# Editing a minibinder against a TfoX N-terminal domain-containing protein

The target was a TfoX N-terminal domain-containing protein from Actinomycetota.

Target sequence: MTAASVQHLFDDVSERLLEQDGTVEQGRMMNAVGLKTRGKFFAMVVKGELVVKLPRERVDALVASGKGRRFDPGHGRLMKEWATLRPANRRACDAFISEARDFVEAPAARRARRAARSPRRSAPRRPC

Starting binder sequence: MENLSKEEILKEIKKFFKKHKDMEYNMPYMFAKERVSDYLEDPEYVDFEDIVKEFEFFKKYLQ

Predicted complex (target, then binder):
Amino acid sequence: MTAASVQHLFDDVSERLLEQDGTVEQGRMMNAVGLKTRGKFFAMVVKGELVVKLPRERVDALVASGKGRRFDPGHGRLMKEWATLRPANRRACDAFISEARDFVEAPAARRARRAARSPRRSAPRRPC
Amino acid sequence: MENLSKEEILKEIKKFFKKHKDMEYNMPYMFAKERVSDYLEDPEYVDFEDIVKEFEFFKKYLQ
Repeated sequence: MTAASVQHLFDDVSERLLEQDGTVEQGRMMNAVGLKTRGKFFAMVVKGELVVKLPRERVDALVASGKGRRFDPGHGRLMKEWATLRPANRRACDAFISEARDFVEAPAARRARRAARSPRRSAPRRPC
Repeated sequence: MENLSKEEILKEIKKFFKKHKDMEYNMPYMFAKERVSDYLEDPEYVDFEDIVKEFEFFKKYLQ
């Protein structure tokens, strides 16, 4: 049989994540189902390609190496933190989706808390 | 929008999204709304100009 389509790889990884990670849920779109954590999408399939949310620097690296493109939701407005990819196999697909889940699930909240704490640590009193 | 603070702009954007909640399953809506959430969680990671641009794209999408 042909190599598994990106959609098939995504569905297989989705099944595993939904079973193994209680923070992961499906989210509905008009034409597709994506994966969400903490109420935010982190992975989906668009026009037969995997679309995942990753740190800007990671997306930049994928684009620079030719492994991916910045995601375009339409009209040429390229997203800085969404990559469009064609993983060759389940292992690669799983790795990208898991990286995206980890990025969205925890780091944004911790980065926001860390950024807010920097001013507080340089002014340890409660002046605000 | 030119004379509004960032806080005032975000308030108007959130109000607009609530008004158009019926579009919540469309990608332009999802991405614009999530960009605002990302900015609030980590302002240094998200350029405010990108929020405005994505919001204007979403408004154009509705037309």

All structures and binding outcomes described here were computed, and none was measured.

## Step 1: Met30Trp and Ser37Tyr

In the binder's second helix, Met30 rested against target Met29 and Phe41, and Ser37 hydrogen-bonded to target Lys40. Enlarging both left predicted binding about the same, so the starting design remained the parent sequence, the base for further edits.

Trp30 kept the same partners, while Tyr37 only grazed Lys40. The larger rings apparently found nothing more to grip.

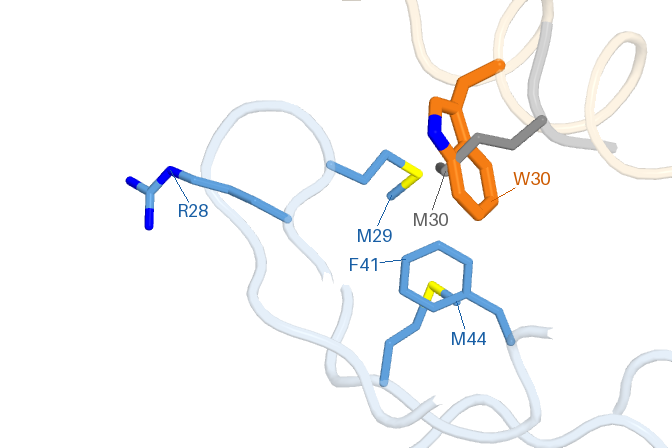
Met30Trp near target Met29 and Phe41, with the old side chain in gray, the new one in orange and target residues in blue. Dashes in these pictures mark polar contacts in a single prediction; only those that persist from model to model count as bonds in the text.

## Step 2: Asn26Leu and Asp38Lys

Binder loop residue Asn26 hardly touched target Met30, whereas Asp38, in the second helix, formed salt bridges with target Lys40 and Lys53. The pair was predicted to weaken binding and was dropped.

The variant could not be placed confidently on the target. Repulsion is a plausible cause, since Asp38Lys put a positive charge where two target lysines had met a negative one.

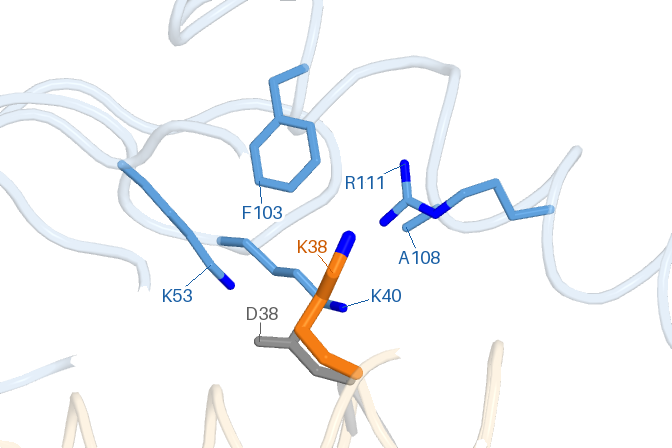
Asp38Lys, laid onto the parent's pose, near target Lys40 and Lys53.

## Step 3: Glu24Lys and Lys53Tyr

Binder Glu24, in a loop, had no lasting target contact, and binder Lys53, in the third helix, lay against target Arg77. The calculation favored these edits, and both entered the parent sequence.

Tyr53 contacted target His75 and Arg77 and hydrogen-bonded to the His75 backbone, while Lys24 remained unengaged. Binder Glu41 and Glu49 gained salt bridges to target Arg110 and Arg77, respectively. Replacing a positive charge beside an arginine with an aromatic ring may have helped, although neither edit was tested alone.

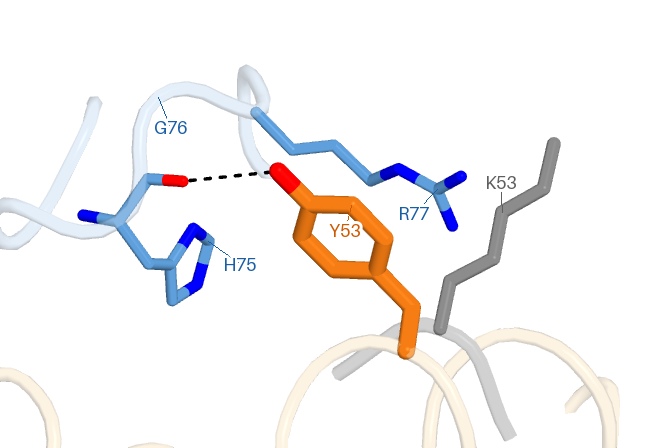
Lys53Tyr beside target His75, Gly76 and Arg77.

## Step 4: Glu34Leu and Asp50Asn

Glu34, in the binder's second helix, touched target Lys40 and Phe41 and hydrogen-bonded to the Phe41 backbone. Asp50, in the third, paired with target Arg77 and Lys80. Replacing these acids was expected to hurt, and the parent sequence stood.

Leu34 merely brushed target Trp82, and Asn50 hydrogen-bonded to Arg77 without the salt bridges. A leucine side chain cannot accept a hydrogen bond and asparagine has no charge, so either loss could have mattered.

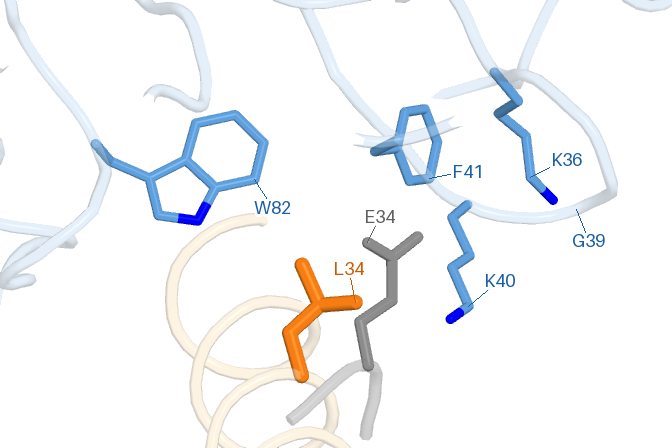
Glu34Leu among target Lys40, Phe41 and Trp82.

## Step 5: Asp38Gln and Tyr45Gln

Binder Asp38 bridged target Lys40 and Lys53. Tyr45, in a binder loop, leaned on target Arg110 and bonded through its backbone to target Arg56. The glutamines made little predicted difference and were not kept.

The pose shifted: Gln38 hydrogen-bonded to target Glu81, Gln45 made only faint contacts, and binder Glu34 picked up target Lys53. This rearrangement may have compensated for the missing charge at position 38.

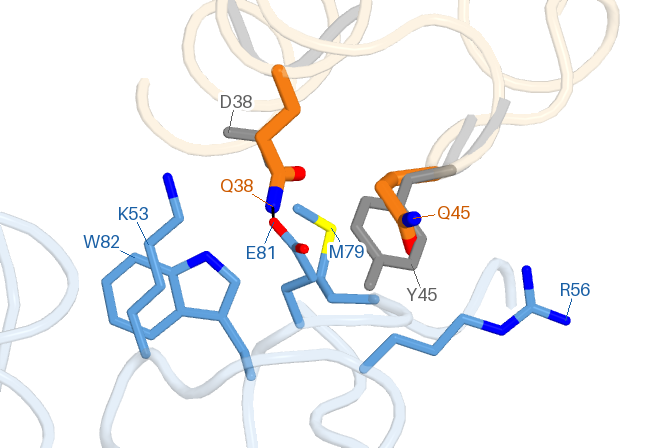
Tyr45Gln and Asp38Gln near target Lys53, Arg56 and Glu81, with the old binder laid onto the new pose.

## Step 6: Tyr25Val and Val46Glu

Both positions lay in binder loops. Tyr25 covered target Arg28 and Met29 and shared a backbone hydrogen bond with target Met30, while Val46 scarcely reached target Arg56. The edits were predicted to impair binding severely and were discarded.

Val25 preserved the backbone bond and the Met29 contact but lost Arg28, and Glu46 sat close to target Glu81. Reduced packing, repulsion between acids, or both probably explained the decline.

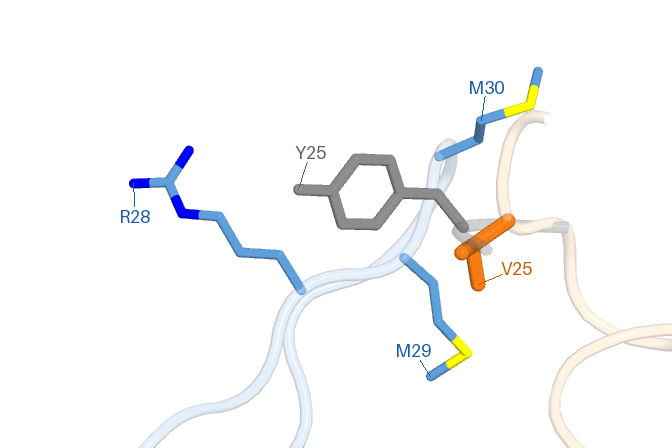
Tyr25Val alongside target Arg28, Met29 and Met30.

## Step 7: Glu41Tyr and Tyr45Glu

Glu41, in the binder's second helix, formed salt bridges with target Lys40 and Arg110, and binder Tyr45 contacted target Arg56 and Arg110. The calculation had no clear preference, leaving the parent sequence unchanged.

Tyr41 settled against target Pro107, and Glu45 paired with target Arg110 and Arg114. Salt bridges lost at one position seem to have been repaid at the other.

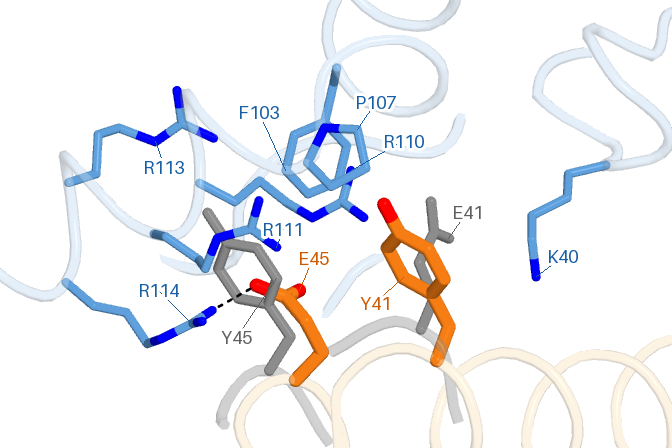
Tyr45Glu and Glu41Tyr with target Lys40, Pro107, Arg110 and Arg114.

## Step 8: Tyr25Phe and Asp47Trp

Binder Tyr25 lay along target Arg28, Met29 and Met30, and binder loop residue Asp47 made salt bridges with target Arg56 and Lys80. By the model, this variant was far less likely to bind, and it was set aside.

No reliable pose emerged to explain why. Phenylalanine removed only a hydroxyl, whereas tryptophan replaced a well-paired charge with bulk. That made Asp47Trp the likelier culprit, without clearing Tyr25Phe.

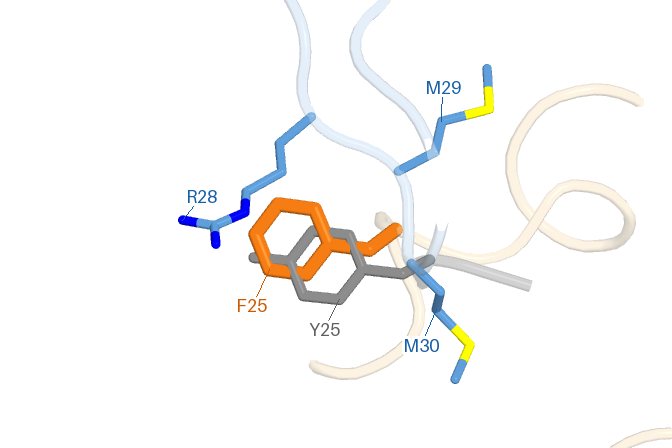
Tyr25Phe next to target Arg28, Met29 and Met30.

## Step 9: Glu44Leu and Glu54Met

Glu44, in a binder loop, just reached target Arg114, while Glu54, in the third helix, rested on target His75. The calculation disfavored the pair, so neither edit was retained.

Leu44 met target Arg117 and Met54 kept the His75 contact, but binder Glu49 lost its salt bridge to target Arg77. Removing two acids probably reduced attraction to this arginine-rich surface.

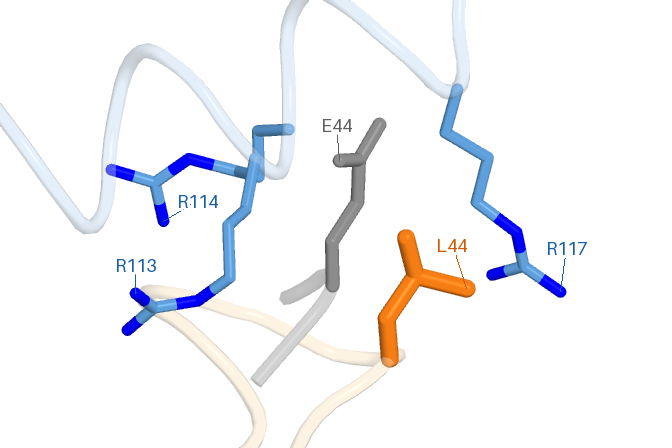
Glu44Leu near target Arg113, Arg114 and Arg117.

## Step 10: Met30Ile and Val46Trp

Binder Met30 sat against target Met29 and Phe41, and binder Val46 made only glancing contact with target Arg56. Together the edits were predicted to strengthen binding greatly, and both joined the parent sequence.

Ile30 retained methionine's partners, while Trp46 reached target Lys53, Glu81 and Phe103. Binder Asp50 gained a salt bridge to Arg56, although the hydrogen bond and salt bridges acquired in step 3 disappeared. The broad tryptophan ring plausibly covered surface that valine could not, though Ile30 may also have contributed.

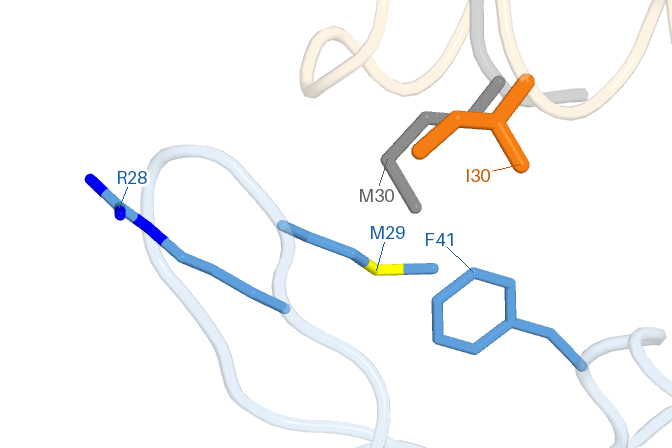
Met30Ile with target Arg28, Met29 and Phe41.

## Step 11: Glu54Asp and Phe58His

In the binder's third helix, Glu54 now hydrogen-bonded to target His75, touched target Met79 and paired with target Arg77. Binder Phe58 only skimmed His75. These edits were expected to hurt badly and were left behind.

The model gave no dependable pose. The shorter acid might have lost reach, or the more polar histidine might have disturbed the binder's own packing, but this step could not distinguish them.

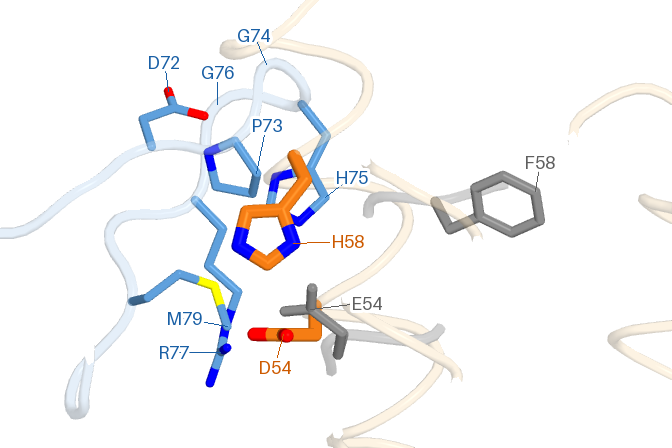
Glu54Asp and Phe58His, laid onto the parent's pose, near target His75, Arg77 and Met79.

## Step 12: Phe31Met and Glu34Met

Phe31, in the binder's second helix, nestled among target Phe71, Pro73, Met79 and Trp82, while binder Glu34 bonded to the backbone of target Phe41. The methionines were predicted to weaken binding and were not adopted.

Met31 touched the same residues, perhaps less snugly than a rigid ring. Met34 contacted target Lys40, Phe41, Lys53 and Trp82 but lacked the hydrogen bond. As in step 4, nonpolar contact appeared a poor substitute for that bond.

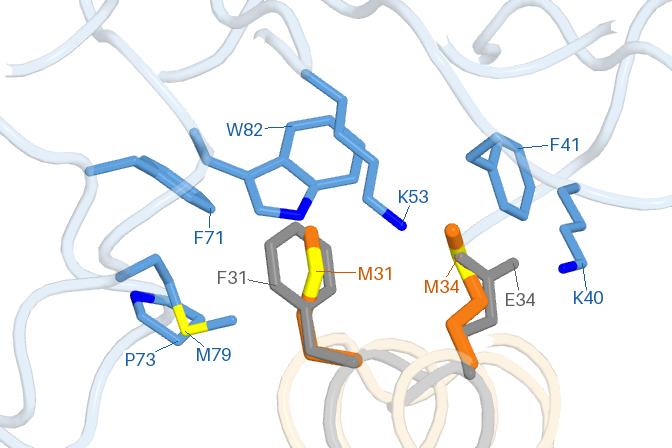
Phe31Met and Glu34Met among target Phe41, Phe71, Pro73, Met79 and Trp82.

## Step 13: Arg35Leu and Glu54Asp

Arg35, in the binder's second helix, paired with target Glu81 but also lay near target Arg56 and Arg77. Binder Glu54 engaged target His75, Arg77 and Met79. The combination was predicted to improve binding and became the parent sequence.

Leu35 made only light contacts, and Asp54 kept the His75 hydrogen bond and Arg77 salt bridge. Relief from repulsion between arginines may have outweighed the lost Glu81 pairing. Because Glu54Asp was tolerated here, Phe58His became the stronger suspect for step 11.

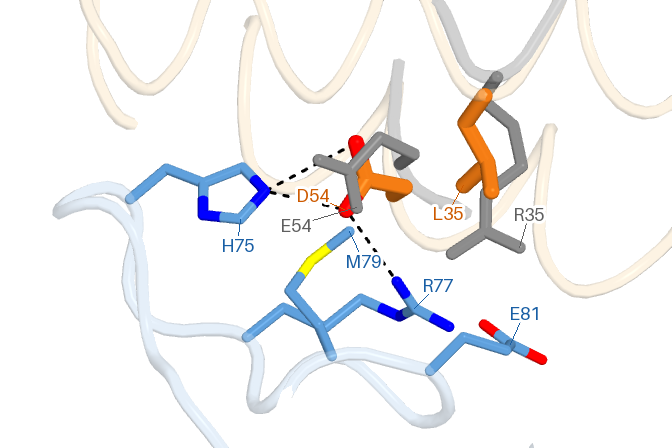
Glu54Asp and Arg35Leu with target His75, Arg77, Met79 and Glu81.

## Step 14: Ser37Glu and Trp46Val

Binder Ser37 hydrogen-bonded to target Lys40, and binder Trp46 lay across target Lys53, Glu81 and Phe103. The variant was less likely to bind, by the model, so the parent sequence was kept.

Glu37 hardly met Lys40, Val46 again just grazed target Arg56, and binder Asp42 and Asp50 each lost a salt bridge. Since Ile30 remained, the result supported a role for Trp46, although Ser37Glu could share the blame.

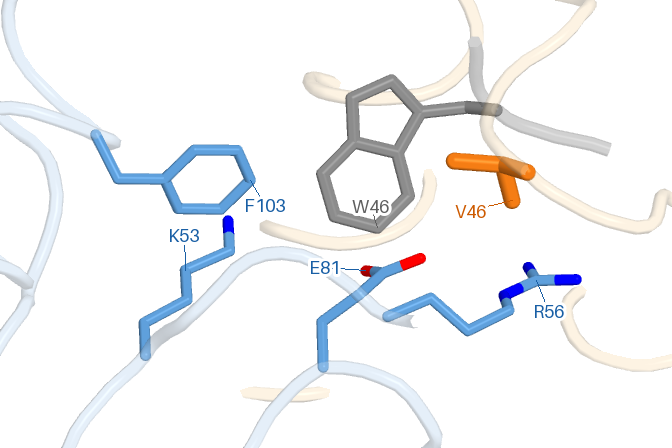
Trp46Val near target Lys53, Arg56, Glu81 and Phe103.

## Step 15: Asp54Phe and Phe57Asp

These edits exchanged an acid and a ring in the binder's third helix. Asp54 had bonded to target His75 and Arg77, and Phe57 had covered the target loop from His75 to Arg77. The calculation strongly disfavored the exchange, which was rejected.

Phe54 touched target Pro73, Arg77 and Met79, and Asp57 took over the Arg77 salt bridge, but neither held His75. The placement of ring and charge thus seemed to matter even with composition unchanged.

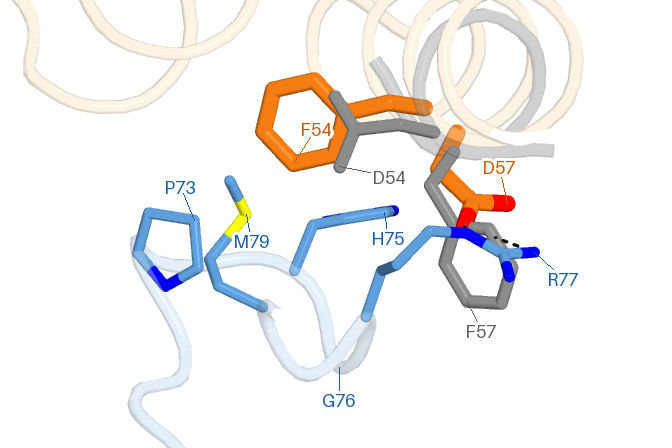
Asp54Phe and Phe57Asp beside target Pro73, His75, Arg77 and Met79.

## Step 16: Tyr53Lys and Phe57Tyr

Binder Tyr53 by now only brushed target Arg77, while binder Phe57 spanned target His75, Gly76 and Arg77. Predicted binding was essentially unchanged, and the parent sequence stayed.

Tyr57 preserved the ring's contacts, Lys53 rested on Arg77, and binder Asp50 lost its salt bridge to target Arg56. Position 57 apparently accepted either ring, and any earlier benefit of Tyr53 may have faded with its His75 bond.

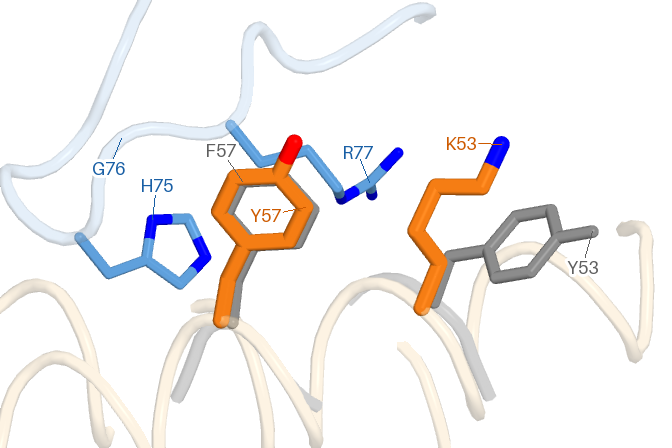
Phe57Tyr and Tyr53Lys along target His75, Gly76 and Arg77.

## The best design and what the target wants

The best design came from step 13 and was predicted to bind far better than the start. It carried Glu24Lys, Met30Ile, Arg35Leu, Val46Trp, Lys53Tyr and Glu54Asp.

Final binder sequence: MENLSKEEILKEIKKFFKKHKDMKYNMPYIFAKELVSDYLEDPEYWDFEDIVYDFEFFKKYLQ

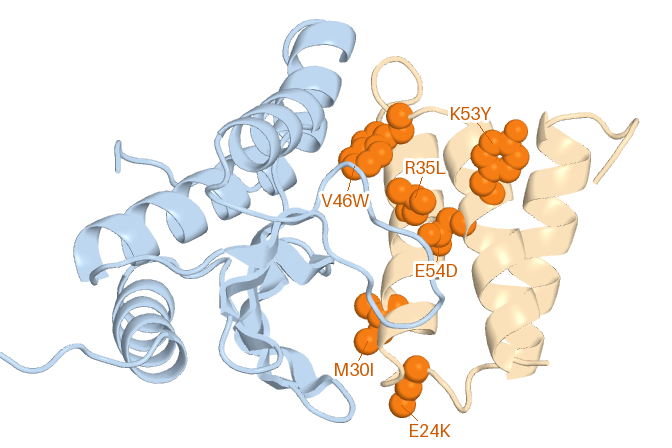
The whole final complex, with the target in pale blue, the binder in pale orange and side chains that differ from the start as orange spheres.

The predictions favored a nonpolar center, with binder Met27, Ile30 and Phe31 against the target surface formed by Met29, Phe41, Phe71, Pro73 and Trp82. Around it, they favored designs with aromatic rings: Tyr25 on target Arg28 and Met29, Trp46 by target Phe103, and phenylalanine or tyrosine at 57 on the target's His75 loop.

They also favored binder Glu34 bonded to the target backbone, and acids at 38, 47, 50 and 54 facing target lysines and arginines, although glutamine was tolerated at 38. Because edits came in pairs, these individual preferences remain inferences. The changes to avoid, by the same predictions, were positive charge at binder positions 35 and 38, an acid at 46, nonpolar residues at 34 and 54, and replacement of the large hydrophobic rings at 25, 31, 46, 57 or 58 with smaller or charged side chains.